Biochemist: The target is a plasmid stabilization protein from Methylococcaceae.

Target sequence: MTKPVRVRPLADTEIDALADYIARDNPHAALRFLEATQQTFDRIREQPGIGSRRYAHLPMLSGLRFWPVEGFEKHLVFYLERENHIDVLRVLHSARNVPMILLNEE

Starting binder sequence: NEEIEEEFEEEQEELYEAVEDAENPEELLEKLEETDEIVKRVIKSMKKLLSSDWEFSKKIVRKMIKIMGRALKKELEQ

This is the structural model for those sequences.
């Protein structure tokens, strides 16, 4: 049995903002983004170890992994595997300064 | 038109309540089967999410309802 996903409030807000941004030009793409985001969470639940550890060496980010939203490769899901759940911390567009954003919010 | 906008907002609220009241995806589908094209698109997306945690899926469905509602309102205003 796989661990449940818990999406932190900040990540939930980020999902909303990203979907709204996409919907400005293409509402159907925004729906696909939301669907793809859920499917990506499911993939992470099934295989928590698939995410890149590129930033895990930074202070306070130990264990952090990320994986792109399928079909929306510029959107990254940042998560931690906890004892009893998968903790989705952030969902960010890769054009942003990811290291700075991650360290400032921790 | 205010009457159209008011009916739209009422439909949106009914959709949100149906999502919150449903205990599982199948129950929600039964409650919404007779409604508009917006709901049909949400239902189609829900079927793809049936293997997910239902509490989280509810949040995604609510976001989808918001997006489609906004798009429909924009089309009415043209």
């Amino acid at each position: 049995m796989t661990k449940p996903v818990r999406v932190r409030p900040l990540a939930d807000t980020e999902i909303d903002a990203l979907a709204d941004y996409i919907a400005r030009d293409n509402p159907h793409a925004a729906l696909r983004f939301l669907e793809a985001t859920q499917q990506t969470f499911d993939r992470i639940r099934e295989q928590p170890g698939i995410g890149s550890r590129r930033y895990a060496h930074l202070p306070m980010l130990s264990g952090l992994r990320f994986w792109p939203v399928e079909g929306f490769e510029k959107h990254l899901v940042f998560y931690l595997e906890r004892e009893n759940h998968i903790d989705v911390l952030r969902v960010l567009h890769s054009a942003r300064n990811v290291p700075m954003i991650l360290l400032n919010e921790e | 038109n205010e009457e159209i906008e008011e009916e739209f907002e009422e439909e949106q609220e009914e959709l949100y309540e149906a999502v919150e009241d449903a205990e599982n995806p199948e129950e929600l589908l039964e409650k919404l089967e007779e409604t508009d094209e917006i709901v049909k698109r949400v239902i189609k997306s829900m079927k793809k999410l049936l293997s997910s945690d239902w509490e989280f899926s509810k949040k995604i469905v609510r976001k989808m309802i918001k997006i489609m509602g906004r798009a429909l309102k924009k089309e009415l205003e043209q």

Structural biologist: All structures and binding outcomes here are computed predictions, not measurements.

Biochemist: Identify the impact of the binder mutations R41->L + D53->L + S57->K on binding strength.

Structural biologist: Predicted binding strength decreases. In the starting binder, R41 on helix 3 hydrogen-bonds to target H28, while loop residue D53 and helix 4 residue S57 only graze target P4 and Q38. The variant cannot be placed reliably on the target, so I cannot describe new contacts or blame one mutation. The starting design stays.

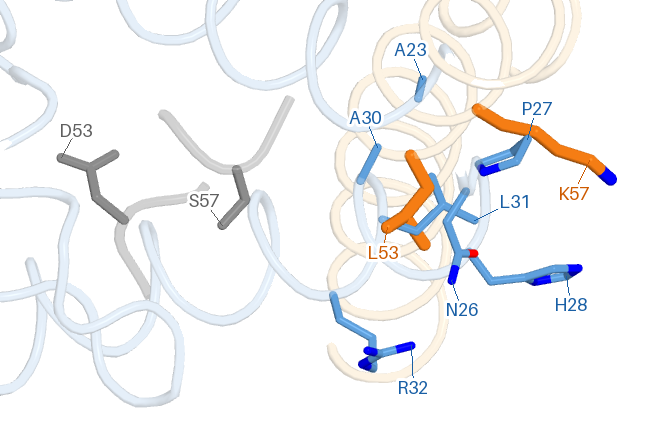
D53->L + S57->K laid onto the earlier pose, with target residues including H28 and L31; old side chains are gray, new ones orange and target residues blue. These views use one predicted model apiece and draw its polar contacts as dashes; the discussion ignores those that don't recur across predictions.

Biochemist: Does L49->I leave binding unchanged?

Structural biologist: Yes, predicted binding is about the same. Leucine in this binder loop rests against target Q38, and the similarly hydrophobic isoleucine touches both Q38 and E35. Binder R41 loses its hydrogen bond to target H28, so gain and loss may cancel. The mutation is not kept.

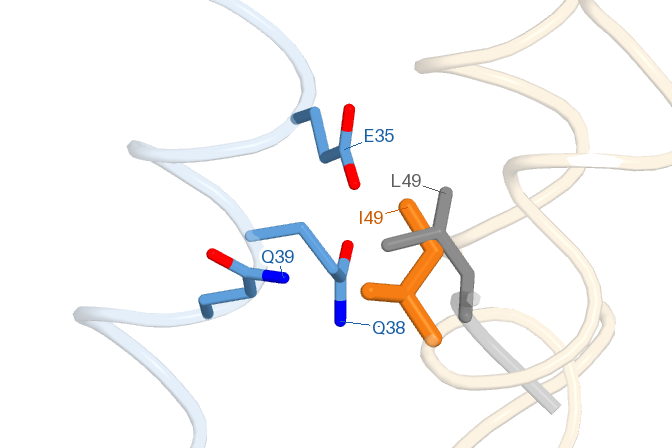
L49->I beside target E35, Q38 and Q39.

Biochemist: Can I order R70->K without worrying about losing binding?

Structural biologist: Yes, binding is predicted to improve greatly. Arginine on binder helix 4 forms a salt bridge with target D20, whereas lysine has no lasting contact. The binder shifts, bringing its I38 against target L31 and E35, while its R41 trades target H28 for a salt bridge with E35. Binder K48 and L49 let go of target E35 and Q38. The gain probably comes from this new seating, and the variant becomes the best design so far.

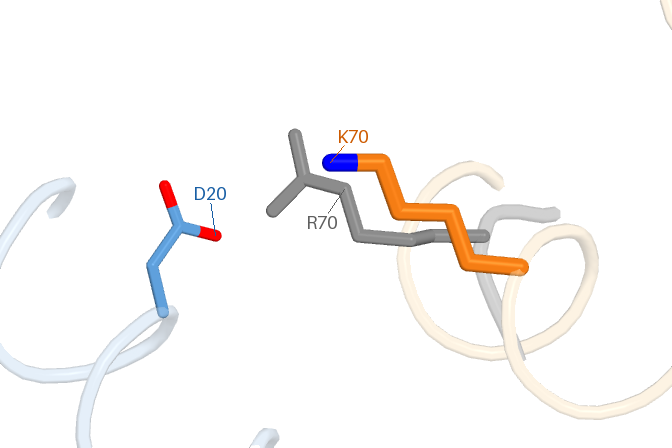
R70->K with target D20.

Biochemist: Is K74->E bad news for binding?

Structural biologist: Yes, predicted binding falls sharply. K74 on binder helix 4 has no persistent target contact, and the variant has no dependable pose, so contacts do not explain it. One possibility is that the charge reversal disfavors a helix facing the target's acidic D12, D16 and D20. K74 stays.

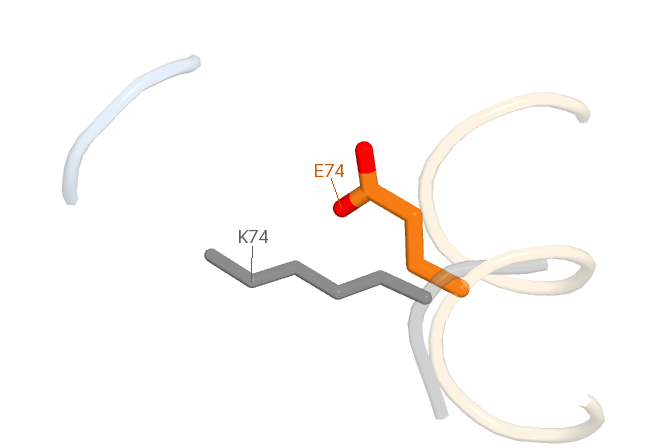
K74->E, with no target residue near enough to draw.

Biochemist: What is the impact of R41->M on binding strength?

Structural biologist: Computed binding strength decreases greatly. Methionine leans on target H28 but, being uncharged, cannot replace arginine's salt bridge to target E35. Binder I38 also loses target L31 and E35, and binder V42 loses E35. That suggests the bridge holds helix 3 where its neighbors can pack. R41 is retained.

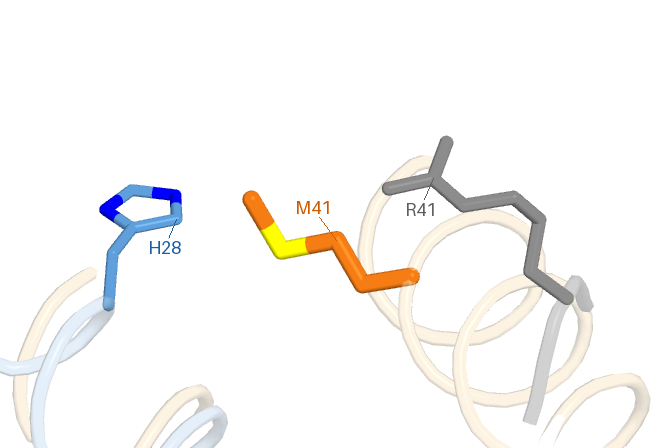
R41->M near target H28, with the old binder laid onto the new pose.

Biochemist: Does I38->N leave binding unchanged?

Structural biologist: No, modelled binding goes down. Isoleucine on binder helix 3 lies across target H28, L31 and E35, while asparagine keeps only L31. A polar amide is probably a poorer cover for this patch than a branched hydrocarbon. Binder M64 also loses target E35, and the mutation is dropped.

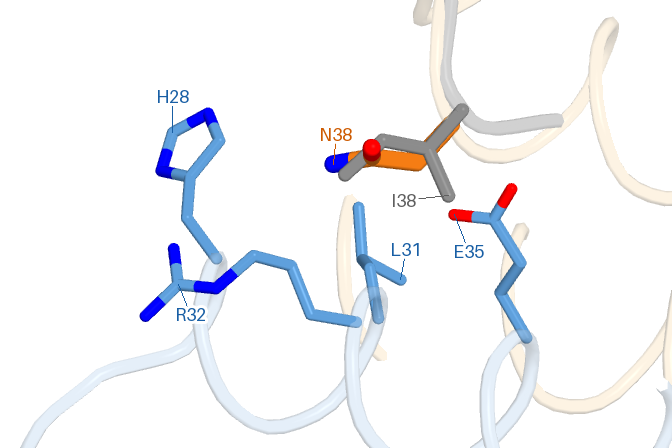
I38->N with target H28, L31, R32 and E35.

Biochemist: Can I order L49->Y without risking binding?

Structural biologist: Yes, binding is expected to improve. In the current pose, binder L49 touches target D42. Tyrosine keeps that contact, extends to target R45 and E46, and hydrogen-bonds to E46. A long ring with a polar tip seems to suit this charged stretch, offering reach and a hydroxyl that leucine and isoleucine lack. Y49 joins K70 in the best design so far.

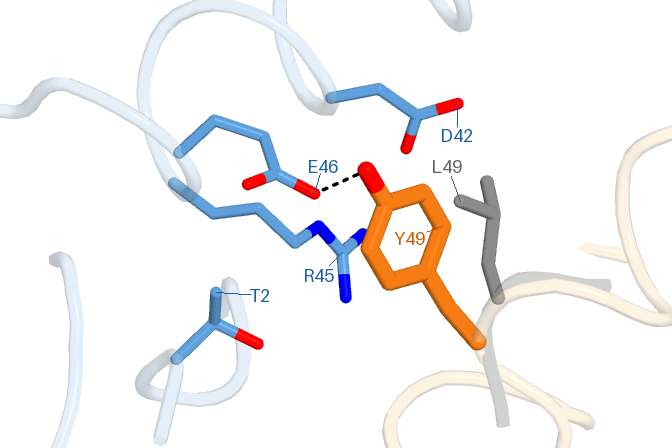
L49->Y with target D42, R45 and E46.

Biochemist: Would D36->E + D53->N + K63->R be bad news for the binder?

Structural biologist: Yes, predicted binding weakens. In the binder's loops, E36 loses aspartate's faint touch on target H28 and L31, while N53 gains a hydrogen bond to the backbone of target V5. On helix 4, K63 bridges target D16 and D20; arginine bridges D12 and D16 instead, and binder K59 stops packing against D12. Giving up D20 may matter, but this round cannot separate the mutations. None is kept.

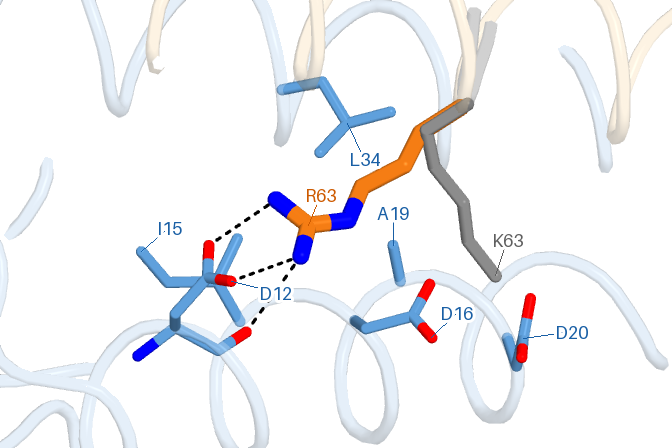
K63->R with target D12, D16, D20 and L34.

Biochemist: Identify the impact of I38->L + R41->Q + M64->E.

Structural biologist: Predicted binding strength decreases greatly. Binder positions 38 and 41 both disengage, removing the packing around target L31 and arginine's bridge to target E35. On helix 4, E64 still meets target L31 and L34, but puts a charge against two leucines, which is usually costly. The binder shifts, and its Y49 leaves target D42 and R45. Any of the mutations could contribute, and all are discarded.

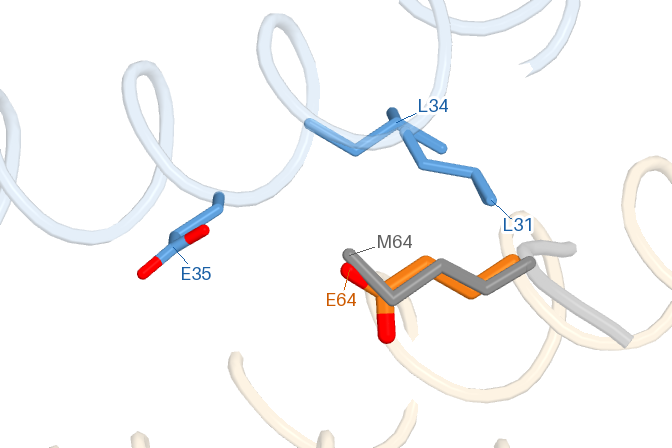
M64->E with target L31, L34 and E35.

Biochemist: Does I38->L + Y49->H + K63->Q leave binding as it is?

Structural biologist: No, computed binding goes down. Binder L38 keeps target H28 and L31 but exchanges E35 for R32. Binder H49 hydrogen-bonds to target D42 without reaching R45 or E46. Binder Q63 replaces the salt bridges to target D16 and D20 with a hydrogen bond to D16's backbone. Shorter reach and lost charge are both plausible causes, though neither is isolated. The best design so far stands.

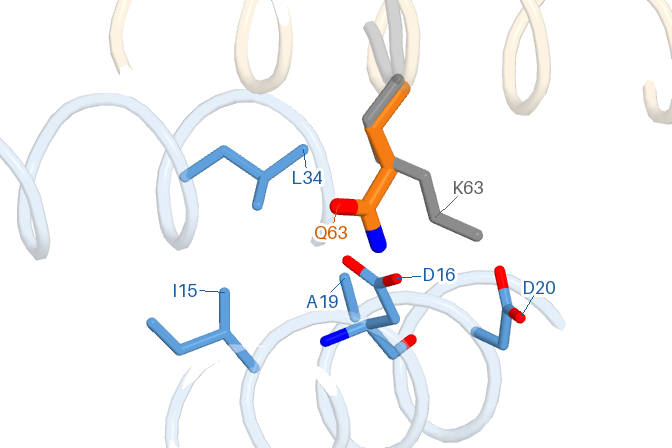
K63->Q with target D16, D20 and L34.

Biochemist: Can I order I60->V without worrying about losing binding?

Structural biologist: No, binding is predicted to drop steeply. Isoleucine on binder helix 4 touches target L34 and Q38, while valine, one carbon smaller, reaches only Q38. Binder Y49 also loses its packing against target R45 and its hydrogen bond to E46. In this sequence, the smaller side chain may loosen the loop's hold as well as the local packing. It is not adopted in this round.

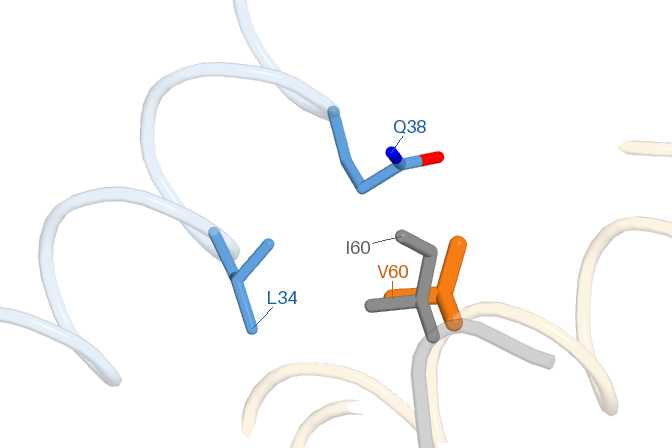
I60->V with target L34 and Q38.

Biochemist: Is M64->L bad news for binding?

Structural biologist: Yes, the predicted loss is large. Both side chains sit against target L31 and L34, and the visible difference is that binder I60 loses L34. That hardly explains the size of the effect. Perhaps flexible, unbranched methionine fits between the helices in a way leucine cannot. M64 stays.

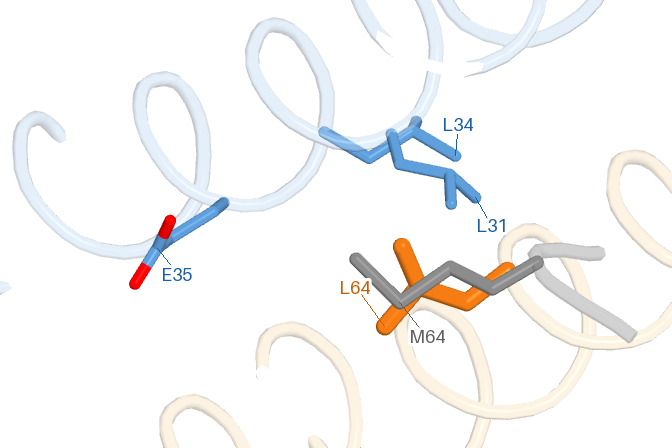
M64->L with target L31, L34 and E35.

Biochemist: How does D36->P + I38->M + S52->G affect binding strength?

Structural biologist: Modelled binding strength decreases. Binder P36 loses aspartate's glancing contacts, M38 keeps target L31 and E35 but not H28, and G52 gives up serine's contact with target P4 and hydrogen bond to R45. The binder moves, and its Y49 separates from target E46. Proline and glycine may both reshape their loops, but the individual effects are unresolved. None carries forward.

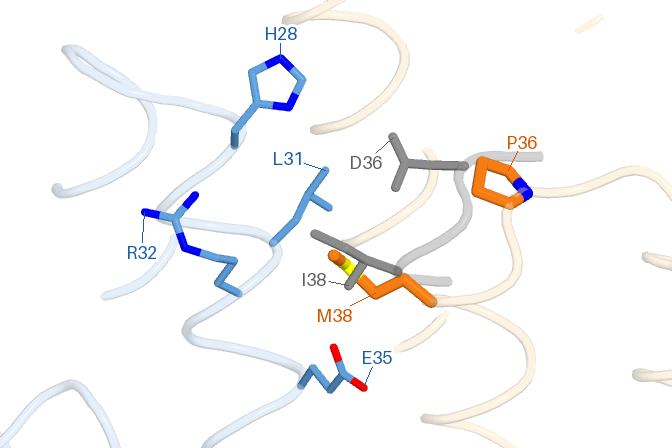
D36->P + I38->M with target H28, L31, R32 and E35.

Biochemist: Does K63->F leave binding unchanged?

Structural biologist: No, predicted binding goes down sharply. Phenylalanine finds packing against target A19, D20, A30 and L34, but cannot make lysine's salt bridges to D16 and D20. The binder repositions, and its I38 loses target H28, L31 and E35. Arginine and glutamine also fail to bridge both aspartates, so I infer that this particular pairing matters. K63 remains.

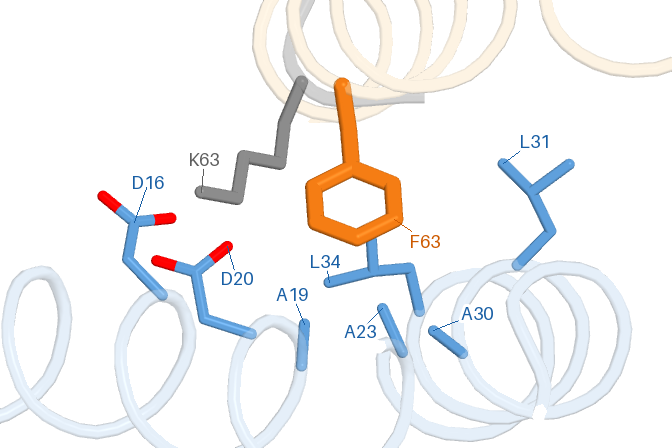
K63->F with target D16, A19, D20, A30 and L34.

Biochemist: Can I order N1->S + L50->P + I60->V and expect to keep binding?

Structural biologist: Yes, binding is predicted to improve. Binder position 1 has no stable target contact either way. In the loop, L50 has none either, but P50 makes a backbone hydrogen bond to target R45. Binder V60 again touches target Q38 and loses L34, yet Y49 now keeps its hydrogen bond to target E46. Since valine alone scores much worse, its companions appear to compensate, plausibly because proline stiffens the loop, though proline is not tested separately. All three enter the best design so far.

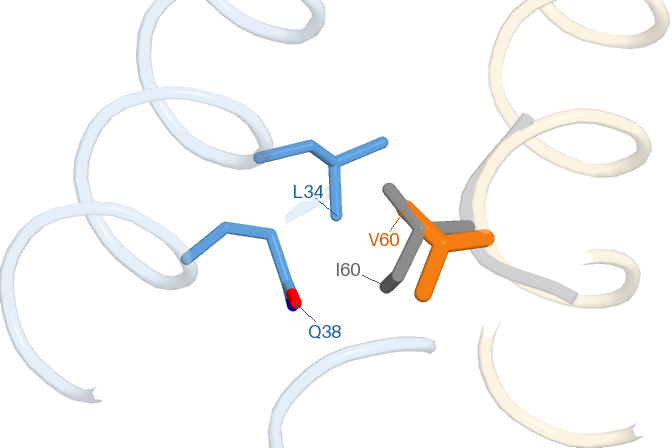
I60->V beside target L34 and Q38.

Biochemist: Is L28->M + W54->L + L76->A bad news for binding?

Structural biologist: Yes, computed binding is far weaker. Binder position 28 on helix 2 and positions 54 and 76 on helix 4 make no sustained target contact before or after, yet binder P50 loses its hydrogen bond to target R45. The mutations may disturb the binder's own packing, but the contacts do not establish that. They are left out.

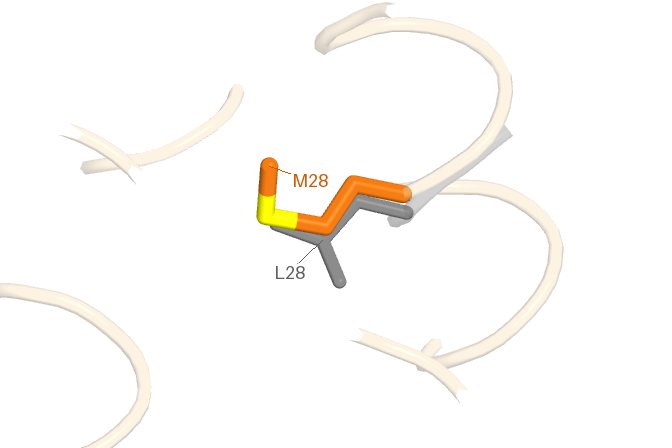
L28->M, with no target residue close enough to show.

Biochemist: Which design is best overall?

Structural biologist: The one carrying N1->S + L49->Y + L50->P + I60->V + R70->K. Its interface is modelled with confidence, and its predicted binding is far better than the starting design's.

Final binder sequence: SEEIEEEFEEEQEELYEAVEDAENPEELLEKLEETDEIVKRVIKSMKKYPSSDWEFSKKVVRKMIKIMGKALKKELEQ

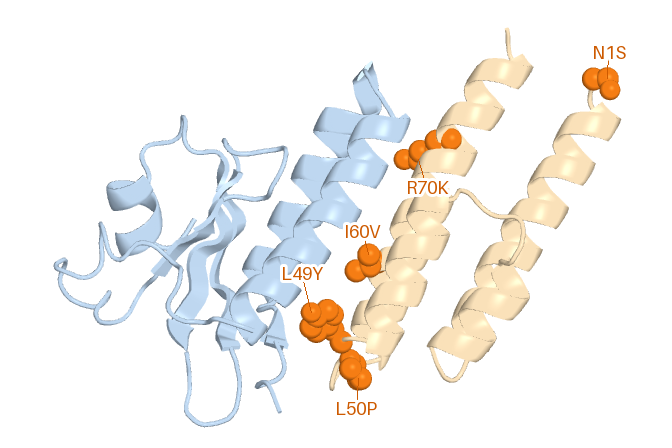
The final complex, with the target pale blue, the binder pale orange and side chains that differ from the start as orange spheres.

Biochemist: What does this target want from a binder?

Structural biologist: The predictions favor a hydrophobic center flanked by positive charges. Binder M64, I67, M68 and A71 cover target P27, A30, L31 and L34, with methionine preferred at 64, while binder I38 adds packing from helix 3 and F56 meets target V7 and D12. Around them, binder R41 pairs with target E35, binder K59 with target D12, and binder K63 with target D16 and D20. At binder position 70, lysine is favored over arginine, apparently through the overall pose.

In the binder's loop, the predictions favor tyrosine at 49 reaching target E46, alongside proline at 50, whose backbone meets target R45. Valine at 60 is favored only in company with S1 and P50.

They disfavor removing the charge at binder positions 41 or 63, asparagine at 38, and glutamate at 74. They also argue against assuming that a conservative swap, or a mutation away from the interface, is harmless.